Binding a mixed oily and charged surface on a Sphingomonas protein

A surface that mixes oily and charged groups poses a double problem: a partner must cover the hydrocarbon while leaving the charges paired or wet. A cytoplasmic protein from Sphingomonas presented such a site, formed mostly by helices, to a 66-residue minibinder.

Target sequence: MDDTARVWTIGRLAEALGAGEHSAELSVERVGDVLRVTMHEHGDLAVFLSVAGEQIVVSSLLWPVAEMDDAAAFNHFLLKAQKLVPLSNFAITEVDGREYYELIGELSIESTLRTILIELRVLAHNALDAAADLRHAFAAA

Starting binder sequence: MKPKYSPSFISFFVKRFLRYGSPFAKNLEELKEFLAQIFFPDDDDDDEEDKEEFVEVFDELVEELQ

All structures and effects described here were predicted by models, and none was tested by experiment. Every change was made in the binder, and residues numbered 70 or higher belong to the target.

The first design changed arginine 16 to serine and tyrosine 20 to phenylalanine in the binder's first helix. Arg16 had formed a salt bridge with target Asp129, and both residues had hydrogen-bonded to His125. In predicted binding, this variant was impaired. Ser16 only grazed the target, while Phe20 kept its packing without the hydrogen bond, so the lost polar links were the likely cost.

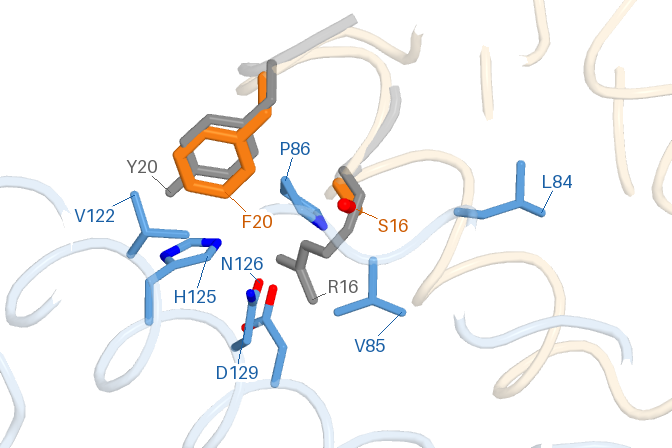
Arginine 16 to serine and tyrosine 20 to phenylalanine, with old side chains gray, new ones orange, and target residues including His125 and Asp129 blue. Each close-up shows one of several predicted models, with close polar atoms joined by dashes; only those that persist from model to model count as bonds in the text.

The next design changed phenylalanine 9 to leucine and phenylalanine 12 to histidine in the same helix. Phe9 had lain among target Phe74, Phe77, Leu134, Ala137 and Phe138, and Phe12 against Val85, Asp129, Ala130, Asp133 and Leu134. Incorporating both was predicted to reduce affinity greatly. Leu9 lost Phe74 and Leu134, and His12 hydrogen-bonded to Asp133 but lost Val85 and Ala130. A polar ring may have suited that partly oily spot poorly.

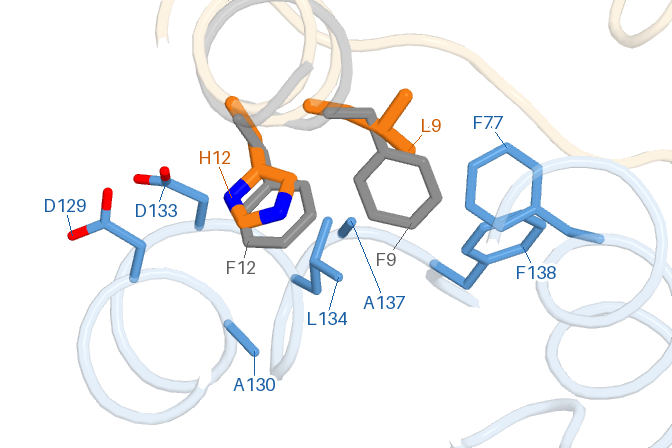
Phenylalanine 9 to leucine and phenylalanine 12 to histidine, near target Phe77, Asp133 and Leu134.

Serine 8 to lysine was then paired with tyrosine 20 to phenylalanine. Ser8, in the first helix, had hydrogen-bonded to the backbone of target Asp133, and Tyr20 to His125. The variant lost modelled affinity. Both bonds disappeared, probably explaining the decline, and Lys8 rested against Asp133 without forming a salt bridge.

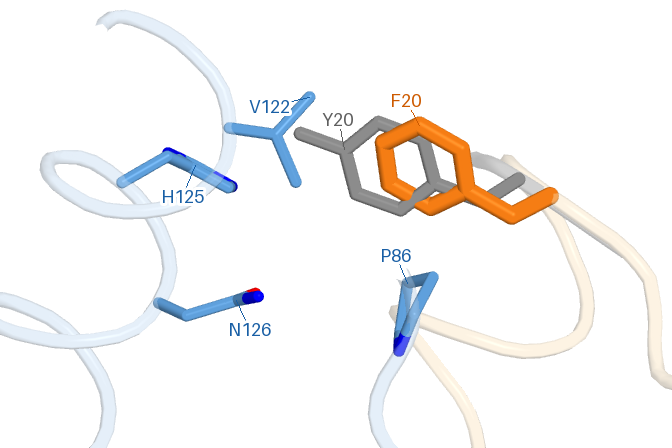
Tyrosine 20 to phenylalanine, beside target Pro86, Val122 and His125.

Another design changed methionine 1 to serine and phenylalanine 9 to alanine. Terminal Met1 had brushed target Asp70, whereas Phe9 had sat in the target's aromatic cluster. Computed binding was improved, and this became the working design. Ser1 skimmed Ala141, and Ala9 touched only Phe138. These sparser contacts did not explain the gain, although the bulky ring might have hindered the helix from settling.

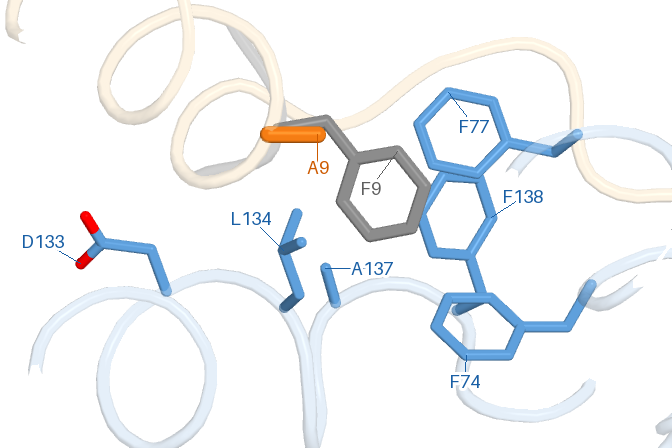
Phenylalanine 9 to alanine, among target Phe74, Phe77 and Phe138.

On that background came phenylalanine 12 to leucine and leucine 35 to glutamine. Phe12 had reached target Val85 and Ala130, and Leu35, in the second helix, had leaned on Leu84. Incorporating these changes was expected to cut affinity sharply. Leu12 fell short of Val85 and Ala130, Gln35 hardly met Leu84, and binder Ala9, Arg19 and Tyr20 also lost contacts, suggesting a generally looser fit.

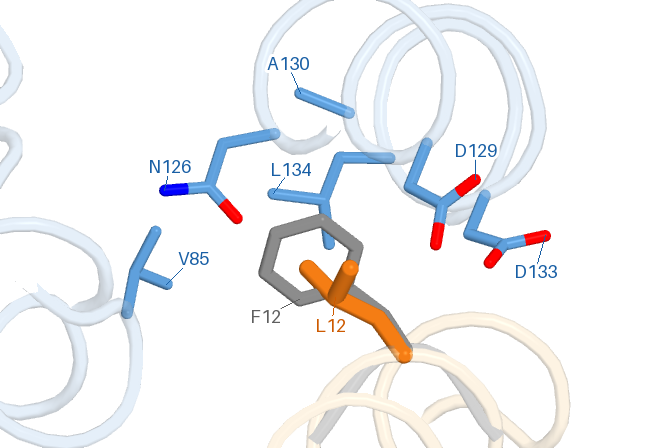
Phenylalanine 12 to leucine, with target Val85, Ala130 and Leu134.

Serine 8 to alanine was combined with phenylalanine 24 to tryptophan. Ser8 had bonded to the target backbone at Asp133, and Phe24, in a loop, had lain along Lys83. The binder lost predicted affinity. Both replacements kept the same neighbors, but alanine lacked the hydroxyl for the hydrogen bond, which seemed the likelier cause.

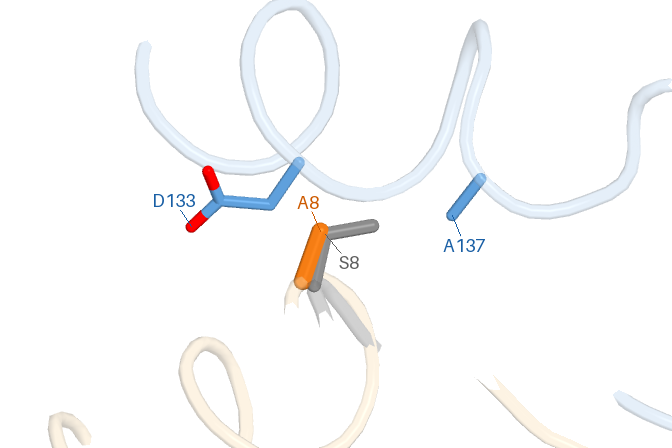
Serine 8 to alanine, beside target Asp133 and Ala137.

In the second helix, leucine 31 to valine and leucine 35 to tyrosine altered two residues that had covered target Leu84. Modelled binding was impaired. Tyr35 retained Leu84 and hydrogen-bonded to the Ala81 backbone, but Val31 scarcely reached Leu84. Binder Phe13 also left Leu84, and Lys15 lost its salt bridge to Asp129. The new bond apparently could not repay these losses.

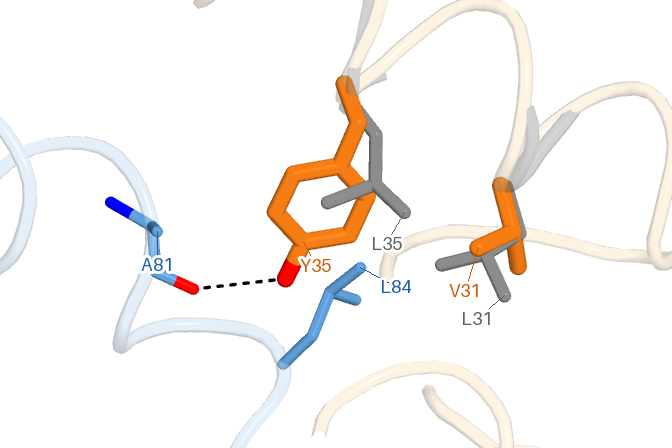
Leucine 31 to valine and leucine 35 to tyrosine, near target Ala81 and Leu84.

Two loop changes followed, proline 3 to isoleucine and phenylalanine 24 to tyrosine. Pro3 had touched target Ala73 and Phe138, and Phe24 had touched Lys83. Incorporating them left predicted affinity about the same, and neither was kept. Ile3 met Phe74, Phe77 and Phe138, Tyr24 stayed on Lys83, and binder Ser1 gained a hydrogen bond to Asp70. Contacts made by a flexible end may have been worth little.

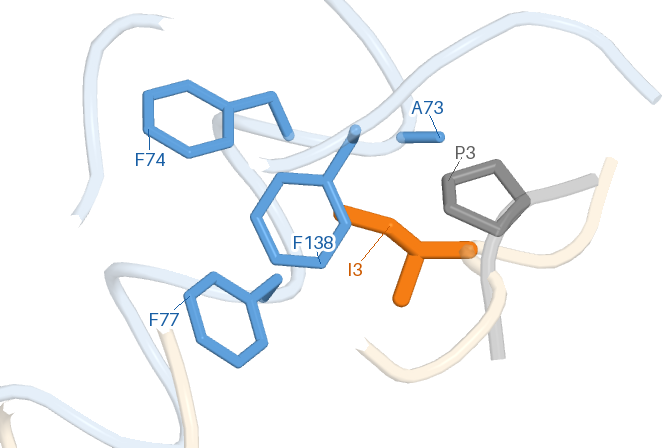
Proline 3 to isoleucine, with target Ala73, Phe74, Phe77 and Phe138.

The next design changed phenylalanine 13 to tyrosine and phenylalanine 24 to glutamine. Phe13, in the first helix, had rested on target Phe77, Ala81 and Leu84, and Phe24 on Lys83. The variant roughly kept its computed affinity and was not adopted. Tyr13 held the same partners, Gln24 shifted to Leu84, and binder Ser22 and Pro23 took up Lys83. Those gains perhaps offset contacts lost at Val85 and His125.

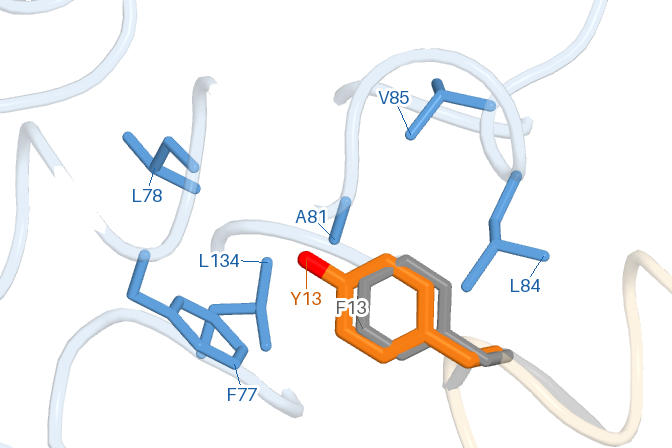
Phenylalanine 13 to tyrosine, against target Phe77, Ala81 and Leu84.

Phenylalanine 12 to leucine returned alongside phenylalanine 34 to glutamate. Phe12 had spanned target Val85 and Ala130, while Phe34, in the second helix, had covered Lys83 and Leu84. Predicted binding was severely impaired. Leu12 again missed both partners, and Glu34 traded its packing for a salt bridge to Lys83, probably poor compensation for the loss of two aromatic rings.

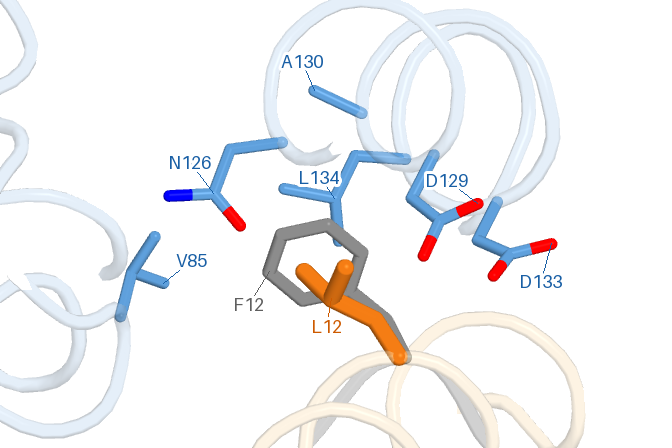
Phenylalanine 12 to leucine, near target Val85, Ala130 and Asp133.

Tyrosine 20 to aspartate was tried with leucine 31 to glutamate. Tyr20 had lain across target Pro86, Val122 and His125, and Leu31 on Leu84. Incorporating the pair reduced modelled affinity greatly. Asp20 retained only Pro86, Glu31 made glancing contact with Leu84, and binder Arg16 lost its salt bridge. Carboxylates, which are costly to strip of water, presumably suited these largely nonpolar patches badly.

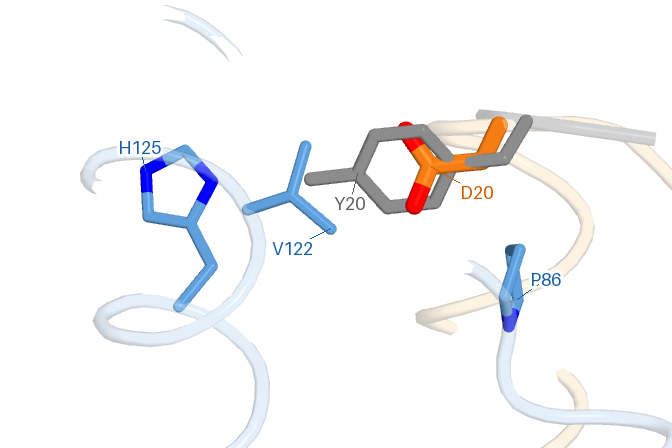
Tyrosine 20 to aspartate, beside target Pro86, Val122 and His125.

Another design changed alanine 9 to aspartate and arginine 16 to histidine. Ala9 had touched target Phe138, and Arg16 had engaged Pro86, His125 and Asp129. The variant lost much of its predicted affinity. No reliable bound arrangement emerged, so new contacts could not be assigned. A charge beside the aromatic cluster and removal of the salt bridge were both plausible causes.

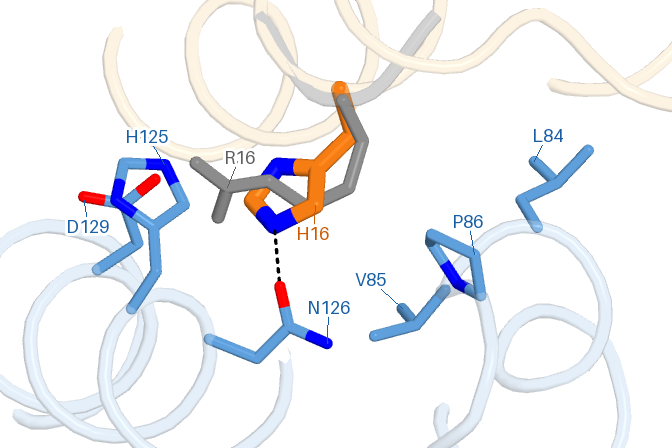
Arginine 16 to histidine, with target Pro86, His125 and Asp129.

Serine 1 to isoleucine then accompanied phenylalanine 12 to leucine. Ser1 had only brushed target Ala141, while Phe12 had sat between Val85 and the helix bearing Ala130. Computed binding was heavily impaired. Ile1 found no lasting partner, and Leu12 again lost Val85 and Ala130, despite a backbone hydrogen bond to Asp133. With position 1 so little involved, the missing ring was the probable cause.

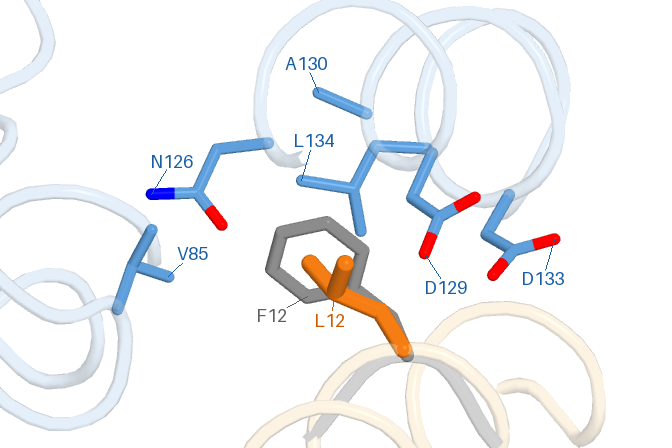
Phenylalanine 12 to leucine, among target Val85, Ala130, Asp133 and Leu134.

Phenylalanine 13 to tryptophan was joined by lysine 15 to glutamate. Phe13 had contacted target Phe77, Ala81 and Leu84, and Lys15, on the same helix, had formed salt bridges with Asp129 and Asp133. Incorporating both was predicted to lower affinity steeply. Trp13 kept those contacts and added Val85, but Glu15 put negative charge beside both aspartates, making repulsion the likely explanation.

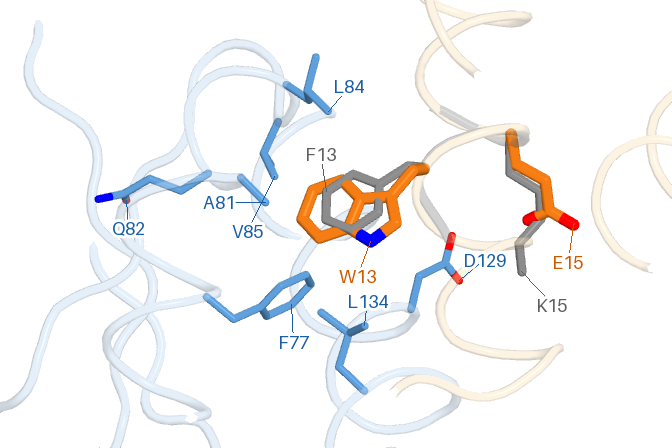
Phenylalanine 13 to tryptophan and lysine 15 to glutamate, near target Phe77, Val85 and Asp129.

Lysine 2 to proline was paired with phenylalanine 13 to tyrosine. Lys2, in the opening loop, had no stable target partner, and Phe13 had faced Phe77, Ala81 and Leu84. The variant gained predicted affinity and became the working design. Pro2 likewise made no stable contact, Tyr13 kept the same neighbors, and binder Phe12 lost Val85, so contacts did not account for the gain. Proline may have stiffened the loop, but neither change was tested alone.

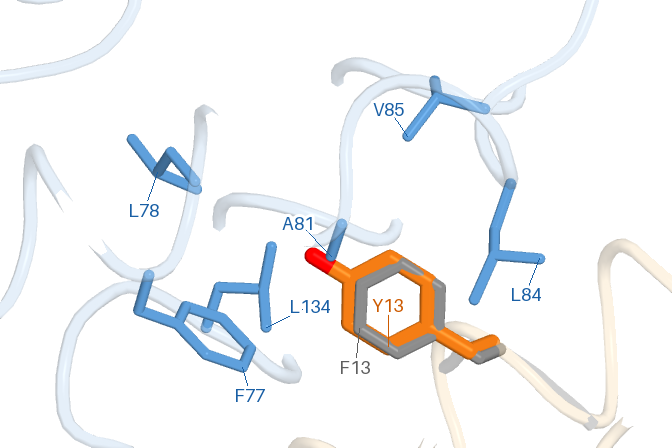
Phenylalanine 13 to tyrosine, with target Phe77, Ala81, Leu84 and Val85.

From there, a design changed serine 6 to glutamate and leucine 31 to methionine. Loop residue Ser6 had hydrogen-bonded to the backbone of target Ala137 and touched Phe138, while Leu31 had met Leu84. Modelled binding was impaired. Glu6 bonded to Ala137 backbone to backbone but lost Phe138, which binder Tyr5 now touched, and Met31 stayed on Leu84. The small serine possibly fitted better so near the target's main chain.

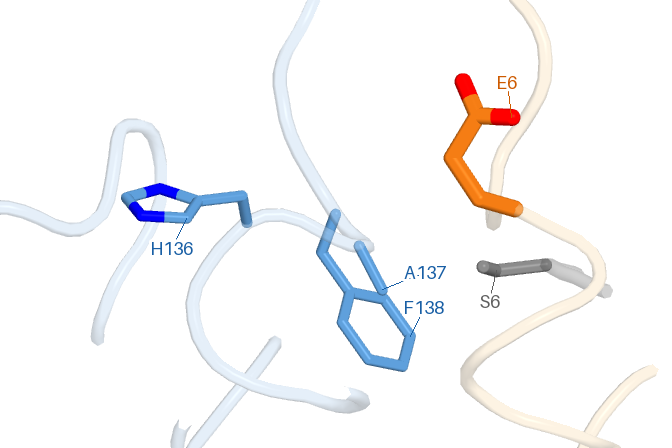
Serine 6 to glutamate, beside target His136, Ala137 and Phe138.

The best design overall carried methionine 1 to serine, lysine 2 to proline, phenylalanine 9 to alanine and phenylalanine 13 to tyrosine. Its interface was modelled with confidence, and its predicted binding far surpassed that of the starting binder.

Final binder sequence: SPPKYSPSAISFYVKRFLRYGSPFAKNLEELKEFLAQIFFPDDDDDDEEDKEEFVEVFDELVEELQ

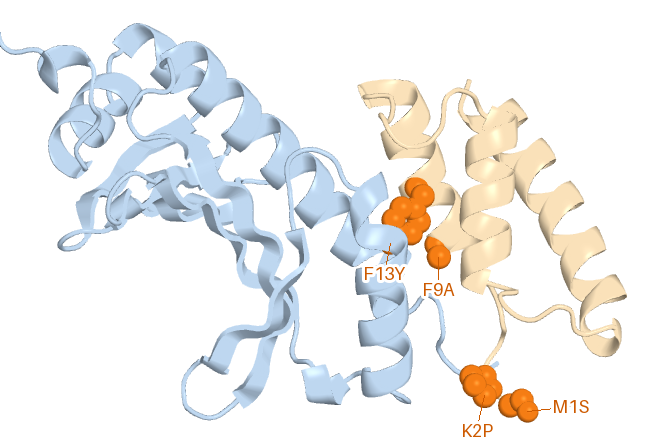
The final complex, with the target pale blue, the binder pale orange and the changed side chains as orange spheres.

The predictions favored a first helix that answered both sides of the target's chemistry. It offered phenylalanine at 12, an aromatic ring at 13, positive Lys15 and Arg16 toward the acidic patch of Asp129 and Asp133, and hydroxyl groups at Ser8 and Tyr20 for hydrogen bonding. Small residues served at 6 and 9, nonpolar Leu31, Phe34 and Leu35 covered target Leu84, and position 24 appeared more tolerant. Although the changes always came in pairs, the predictions argued against leucine or histidine at 12, against giving up those hydroxyls, and against acidic side chains facing either the target's aspartates or its oily patches.